# Fitting a nanobody to an arginine-rich site on a PemK family protein

This site on a bacterial PemK family transcriptional regulator posed a mixed chemical problem. Several arginines lay beside nonpolar patches and exposed loop backbone, so a binder had to cover greasy surface while accommodating positive charges and finding partners for backbone polar groups.

Target: MKRGEIRWYIFRSPDKRRPVLILTRNEVIDHLNEIIVVPVTRTIRAITTEVVLTSDDGMPVTCALNFDHVSLAQRDRIRQTLCSLPESRWPEVRRALLVACGFVDQETR

Starting nanobody (VHH): EVQLLESGGGEVQPGGSLRLSCAASGFTFSSYQMSWYRQAPGKQREWVSTINPEGNIVYAESVKGRFTISRDNAKNTLYLQMSSLRAEDTAVYYCAKLSDDDYFSSGDSYDYWGQGTLVTVKP

The two are predicted to dock like this:
Amino acid sequence: MKRGEIRWYIFRSPDKRRPVLILTRNEVIDHLNEIIVVPVTRTIRAITTEVVLTSDDGMPVTCALNFDHVSLAQRDRIRQTLCSLPESRWPEVRRALLVACGFVDQETR
Amino acid sequence: EVQLLESGGGEVQPGGSLRLSCAASGFTFSSYQMSWYRQAPGKQREWVSTINPEGNIVYAESVKGRFTISRDNAKNTLYLQMSSLRAEDTAVYYCAKLSDDDYFSSGDSYDYWGQGTLVTVKP
Repeated sequence: MKRGEIRWYIFRSPDKRRPVLILTRNEVIDHLNEIIVVPVTRTIRAITTEVVLTSDDGMPVTCALNFDHVSLAQRDRIRQTLCSLPESRWPEVRRALLVACGFVDQETR
Repeated sequence: EVQLLESGGGEVQPGGSLRLSCAASGFTFSSYQMSWYRQAPGKQREWVSTINPEGNIVYAESVKGRFTISRDNAKNTLYLQMSSLRAEDTAVYYCAKLSDDDYFSSGDSYDYWGQGTLVTVKP
């Protein structure tokens, strides 16, 4: 498991799974039972705390990372890697996280 | 049954404009996010833009500032106003009603696609 992987995550039941982006830093990720993740949603709100992902990113459909729902995921519910976030997308991820956490303004201009 | 019928495609010179329409039926149009996609020959299908039920909009970077998505919920119609067209915009354009089920592997909801309308930007 590495930071930047988008993996399947099992919620309450085996049939309830969603992709999550792994954010926990690699230095500690192998030692933690709870992992910082960002869930993927198919409902696009078109706000600055979302990052839209497409097939060019390796996603099966257009969807969005929802940084308003950054959470802890249980390691044993994190399953197969779906894709890895392309390096070119990390500036958008950083900005969305900082906006969601109140460190920067929602609008850039 | 869900039906999506695109129209408005055609040939245009570089820098020209076209307006695409998508007539929707068989579902409560105003309740669903709607999208445009496109596919050039020999390329994979590419997302263009999405408009949600609240009227919030997101564009692919390649079309931002040149294309405008809109919807008329009274007429069950999705629009794409394209301007400043370039050769790389040549593609079949598809209207899509994509599932909003966040549980990707367990949903029984289907994605629906129109038949497409061809846009050709001449050299």

Residues are numbered sequentially along each chain, not by an antibody scheme. All structures were computer models, and every effect on binding was predicted from them rather than measured. At each step, a script made one or two substitutions in the parent, meaning the best design so far.

## Step 1: D102R

Binder D102, in CDR3, formed a salt bridge with target R18 and hydrogen bonds to T41 and the R42 backbone. Reversing its charge left the prediction about level, and the parent was kept. R102 made a backbone hydrogen bond to R18 but also put a like charge near it. The salt bridge was apparently dispensable.

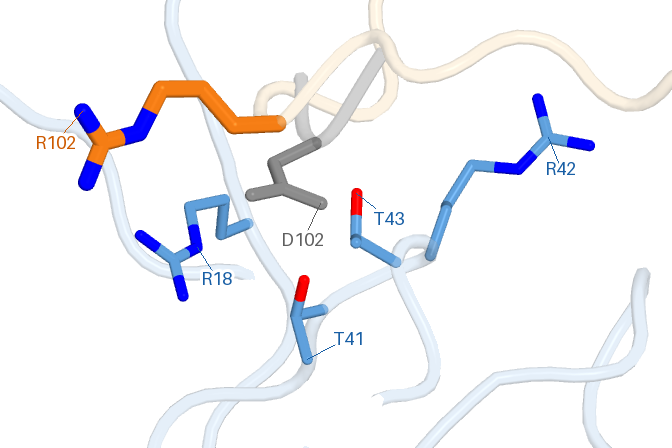
D102R, with the old side chain in gray, the new one in orange, and target R18, T41, R42 and T43 in blue. Throughout, dashed lines are the polar contacts of just the one model drawn; the discussion ignores those that don't recur across predictions.

## Step 2: V58I

V58, in the binder's CDR2, rested against target A46 and V52. With isoleucine, the modelled interaction was essentially unchanged, so valine stayed. I58 kept both contacts and also reached target I44, suggesting room for an extra methyl group but little reward for it.

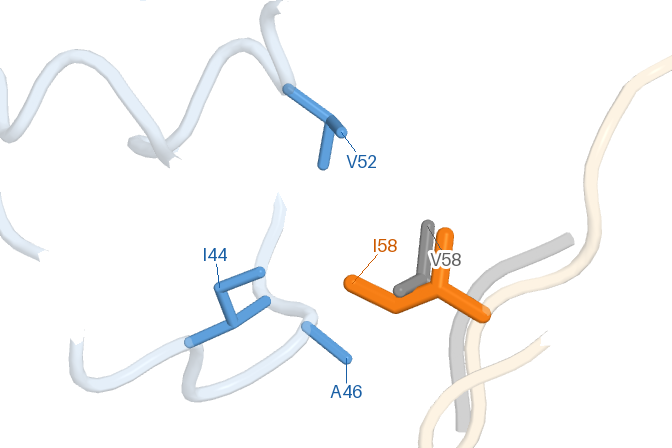
V58I beside target I44, A46 and V52.

## Step 3: N56L/D102Y

Binder N56, in CDR2, hydrogen-bonded to the backbone of target R45, while binder D102 engaged R18, T41 and R42. This pair came out far behind in the prediction. The variant could not be placed reliably on the target. Trading two small polar groups for bulkier, greasier ones may have spoiled the fit, but their effects could not be separated.

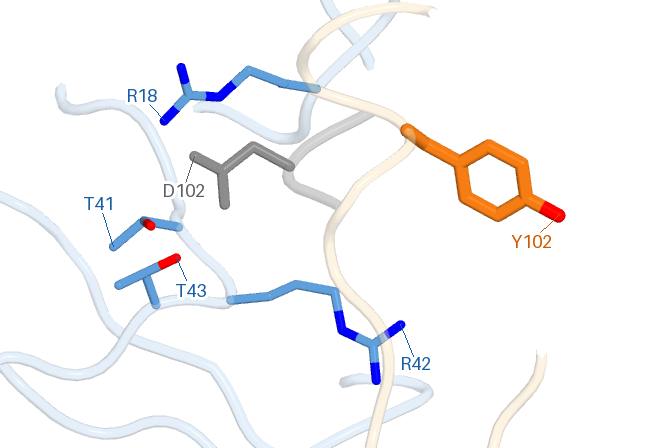
D102Y laid onto the earlier design's pose, with target R18, T41, R42 and T43.

## Step 4: S99D

S99, in CDR3, only grazed target R42. Aspartate made the modelled interaction weaker. An acid near an arginine might have formed a salt bridge, but no dependable binding geometry emerged. One possible reason was repulsion within the binder's loop, where D100, D101 and D102 came immediately after.

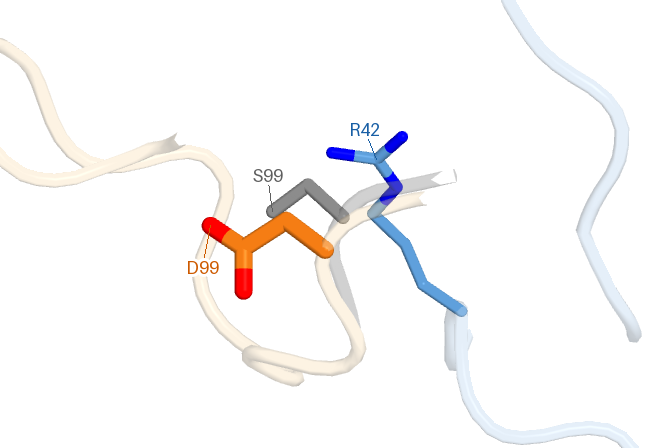
S99D next to target R42.

## Step 5: N52S

N52, in CDR2, hydrogen-bonded to the backbone of target I44. Serine came out ahead in the prediction and was carried forward. S52 lay against target R45, while binder Q33 gained packing with target I44 and binder N56 with target A46. The shorter side chain may have let its neighbours settle closer to this target loop.

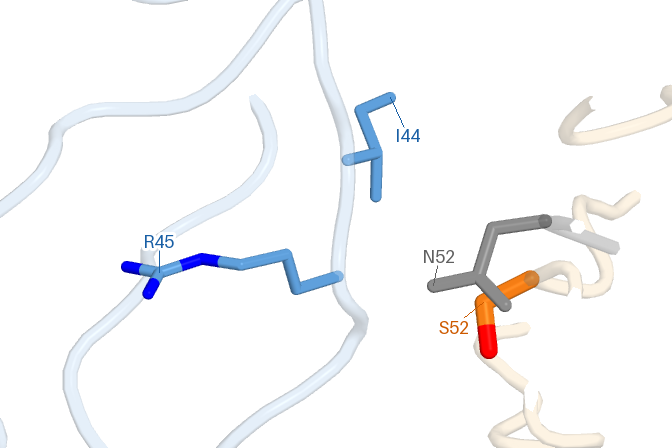
N52S with target I44 and R45.

## Step 6: S106P

S106, in CDR3, had no consistent contact with the target. The modelled interaction got weaker with proline, which found no lasting partner either. The contacts did not explain the loss, though proline restricts the backbone and could have altered the loop's shape.

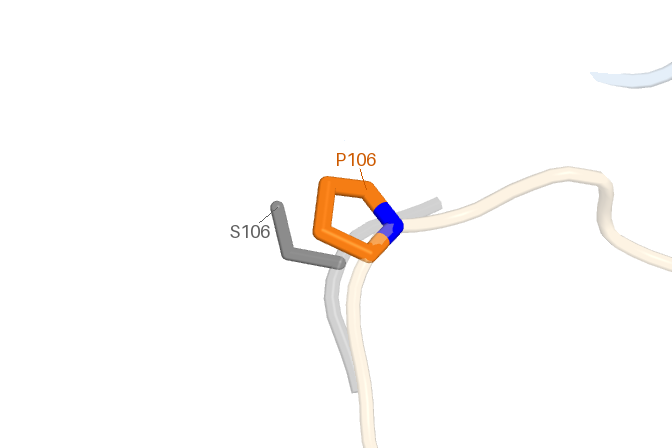
S106P, with no target residue near enough to draw.

## Step 7: D101Q/F104Q

In CDR3, D101 brushed target R42, and F104 nestled against target W8, P19, R42 and V61. The double glutamine variant fell far behind in the prediction and yielded no trustworthy pose. Putting a polar amide on that largely nonpolar patch was a plausible cause, although losing the charge at 101 could have contributed.

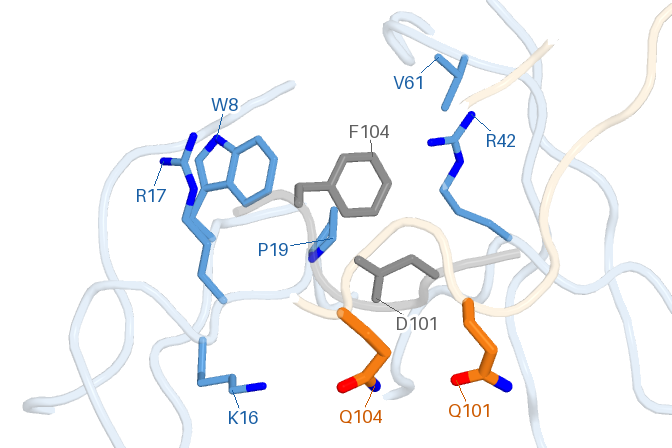
D101Q/F104Q laid onto the earlier design's pose, with target residues including W8, P19, R42 and V61.

## Step 8: T50I/N56W

In CDR2, T50 touched target I44, while N56 bonded to the backbone of target R45 and leaned on A46. Together, the substitutions made the modelled interaction much weaker. The binder's placement was too uncertain to assign new contacts. Both side chains grew, so crowding against the target loop was possible from either position.

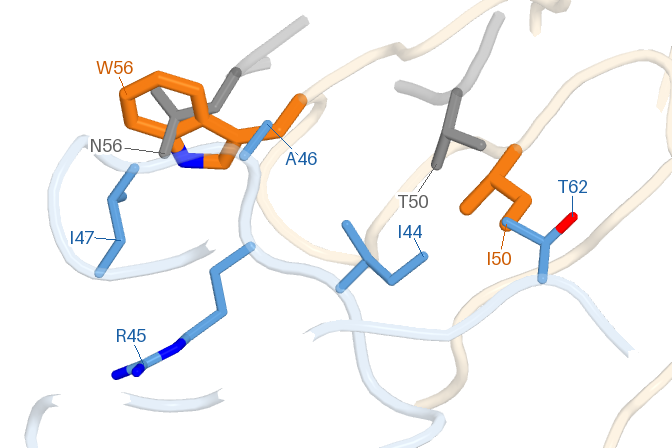
T50I/N56W near target I44, R45, A46, I47 and T62.

## Step 9: I57Y

I57, also in CDR2, made only glancing contact with target A46. The prediction put tyrosine ahead, and it joined N52S in the parent. Y57 skimmed target A46 and R109, contacts too slight to account clearly for the gain.

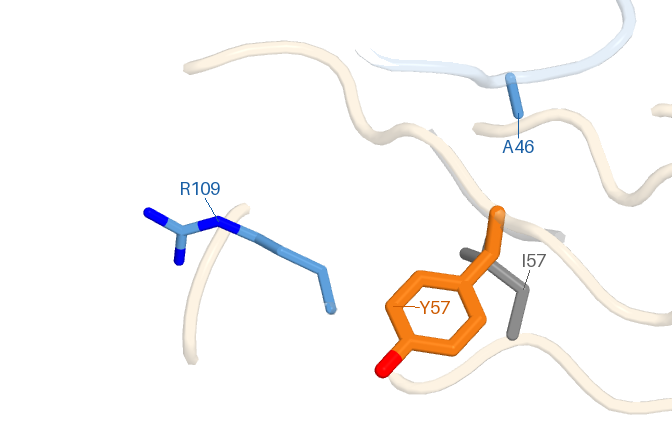
I57Y with target A46 and R109.

## Step 10: Y103L

The ring of Y103, in CDR3, lay against target F11, K16 and R18. Leucine came out behind in the prediction. It retained only the K16 contact, although binder D100 and S105 gained backbone-mediated hydrogen bonds to target T43 and D15, respectively. A broad ring probably spanned the phenylalanine and the long basic side chains better than leucine could.

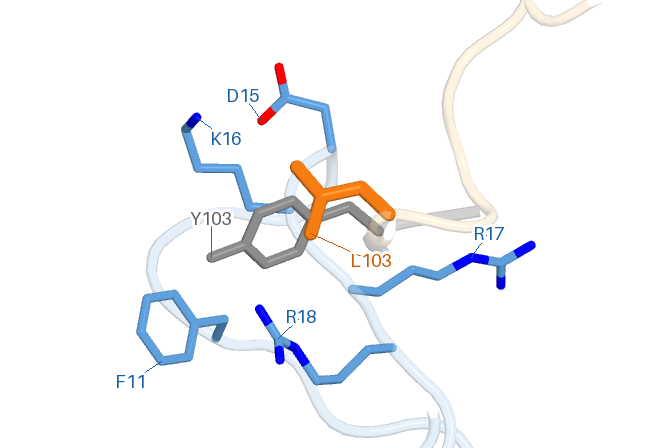
Y103L among target F11, D15, K16, R17 and R18.

## Step 11: S52N/D111Y

Binder S52 rested on target R45, and D111, in CDR3, formed a salt bridge with target R42. With asparagine restored at 52 and tyrosine introduced at 111, the modelled interaction got stronger. The new parent thus differed from the start by I57Y/D111Y.

N52 hydrogen-bonded to the backbone of target I44 and R45, and Y111 packed against target V61. Target R42 lost its bridge to position 111 but gained packing from binder L98 and hydrogen bonds from S99 and the D101 backbone. Meanwhile, binder Q33 and T50 lost packing with target I44, as did N56 with A46. Since serine had earlier been preferred at 52, D111Y was the likelier source of the gain, perhaps by rearranging CDR3 around R42, but it was never tested alone.

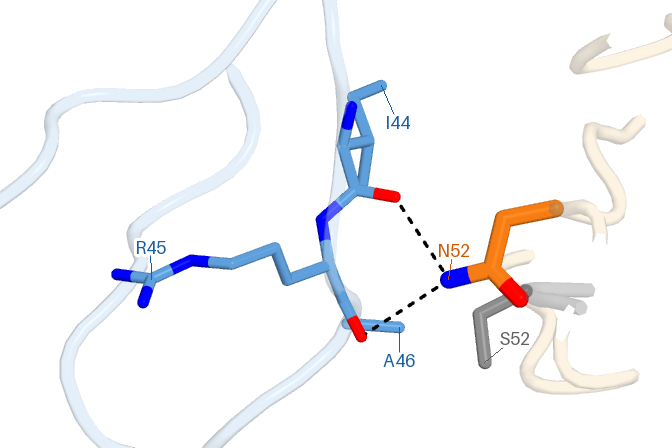
S52N beside target I44, R45 and A46.

## Step 12: F104L/Y110F

Binder F104 now contacted target W8, R18, P19, V40, T41, R42 and V61, and its backbone bonded to R17. Y110, also in CDR3, lay against target R42 and V61. The prediction placed this pair far behind the parent.

L104 reached only W8, P19 and R42, whereas F110 kept its packing and added a backbone hydrogen bond to R42. CDR2 also lost hydrogen bonds to the target backbone. The shrunken footprint at 104 looked the likelier cause, though this step alone could not establish that.

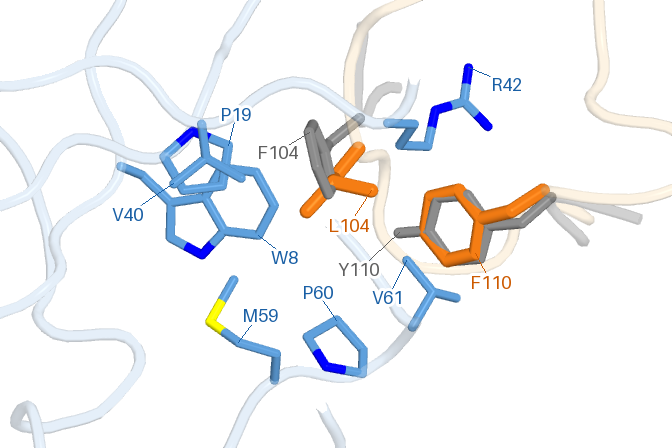
F104L/Y110F with target residues including W8, P19, V40, R42 and V61.

## Step 13: Q33T/Y110F

Q33, in CDR1, hydrogen-bonded to the backbone of target R42 and I44, while binder Y110 covered R42 and V61. The modelled interaction became much weaker. T33 merely brushed I44, F110 scarcely met R42, and binder N52 and N56 lost bonds to the backbone of target I44 and R45. Threonine may have been too short to replace glutamine, but the missing hydroxyl at 110 could also have mattered.

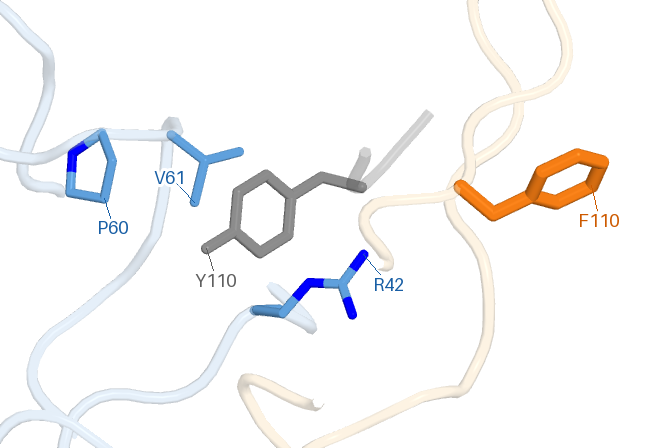
Y110F near target R42, P60 and V61.

## Step 14: N56G

Binder N56 again bonded to the backbone of target R45. Removing its side chain made no appreciable difference to the prediction, and asparagine was retained. G56 only grazed target A46. The hydrogen bond therefore seemed expendable, so the earlier losses with leucine or tryptophan here more likely reflected bulk or the accompanying substitutions.

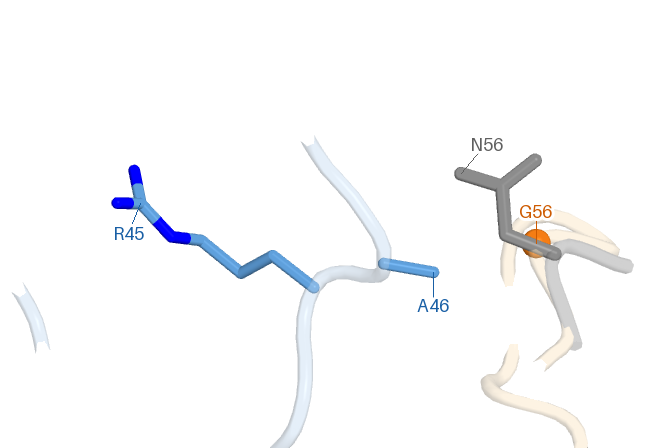
N56G beside target R45 and A46.

## Step 15: S99N/D100F

In CDR3, S99 now hydrogen-bonded to target R42, which D100 touched lightly. This variant trailed far behind in the prediction. N99 kept only a faint contact with R42, F100 found no stable partner, and binder Y103 and F104 lost packing with target R18 and T41, respectively. Either substitution might have shifted the loop that presented those rings.

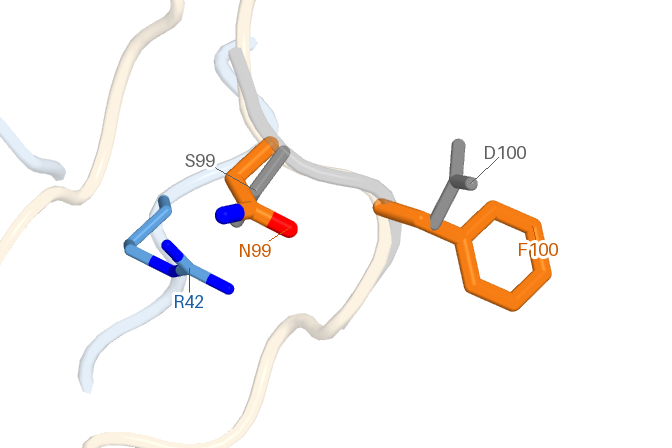
S99N/D100F with target R42.

## Step 16: F104S

Binder F104 covered the target patch around W8, P19, V40 and V61. Serine alone left the modelled interaction far weaker. S104 had no persistent contact, and the neighbouring Y103 moved onto target W8, P19 and T41, abandoning F11 and K16. That shift suggested that the patch favored a ring, and that one ring could not serve both surfaces.

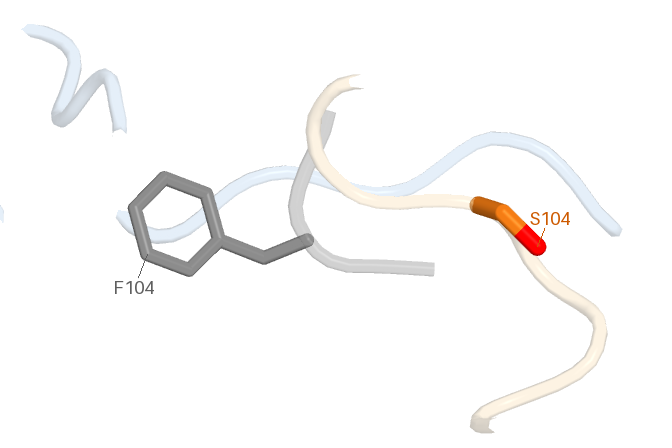
F104S, with the old binder laid onto the new pose and no target residue close enough to draw.

## Step 17: F104L

Here binder F104, on that same patch, was replaced by leucine with Y110 left intact. The variant came out far behind in the prediction. L104 kept target W8, P19, R42 and V61 and a backbone bond to R17, but no longer reached R18, V40 or T41. This substitution was thus sufficient for a large predicted loss, implying that phenylalanine's size and flat shape mattered as well as its hydrophobicity.

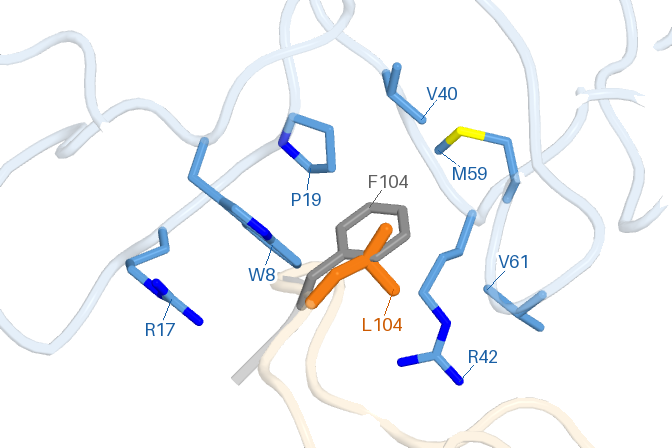
F104L with target residues including W8, R17, P19, V40, R42 and V61.

## The resulting design: I57Y/D111Y

The best design overall was the parent from step 11. It came out far ahead of the start in the prediction, with moderate confidence in its modelled interface.

Final sequence: EVQLLESGGGEVQPGGSLRLSCAASGFTFSSYQMSWYRQAPGKQREWVSTINPEGNYVYAESVKGRFTISRDNAKNTLYLQMSSLRAEDTAVYYCAKLSDDDYFSSGDSYYYWGQGTLVTVKP

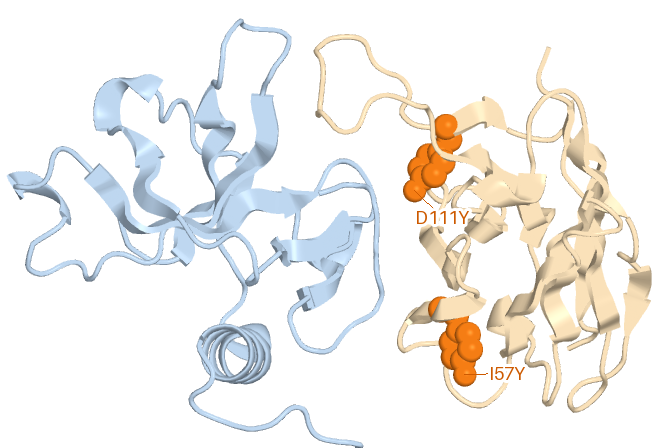
The whole final complex, with the target pale blue, the binder pale orange and the I57Y/D111Y side chains as orange spheres.

## What this target wants from a binder

Above all, the predictions favored adjacent aromatic rings in CDR3: phenylalanine at 104 on the target's W8, P19, V40 and V61 patch, and tyrosine at 103 across F11, K16 and R18. In the best model, target R42 was surrounded by packing from binder L98 and Y110, a hydrogen bond from S99 and a salt bridge from D108. Binder Y111 covered target V61, though its benefit was seen only alongside another substitution. Tyrosine at 57 was favored for unclear reasons.

Along the target loop from R42 to R45, the favored design used the amides of Q33, N52 and N56 to bond to exposed backbone, although serine also served at 52 and glycine was tolerated at 56. Binder W47 and V58 supplied nonpolar packing around target V52.

The predictions argued against replacing either ring at 103 or 104 with a smaller side chain, or placing proline at 106 or aspartate at 99. Paired substitutions also cautioned, less directly, against shortening Q33, removing the Y110 hydroxyl, or adding bulk at 50, 56, 99 and 100. Despite the site's many arginines, shape and packing appeared to be better guides than charge matching alone.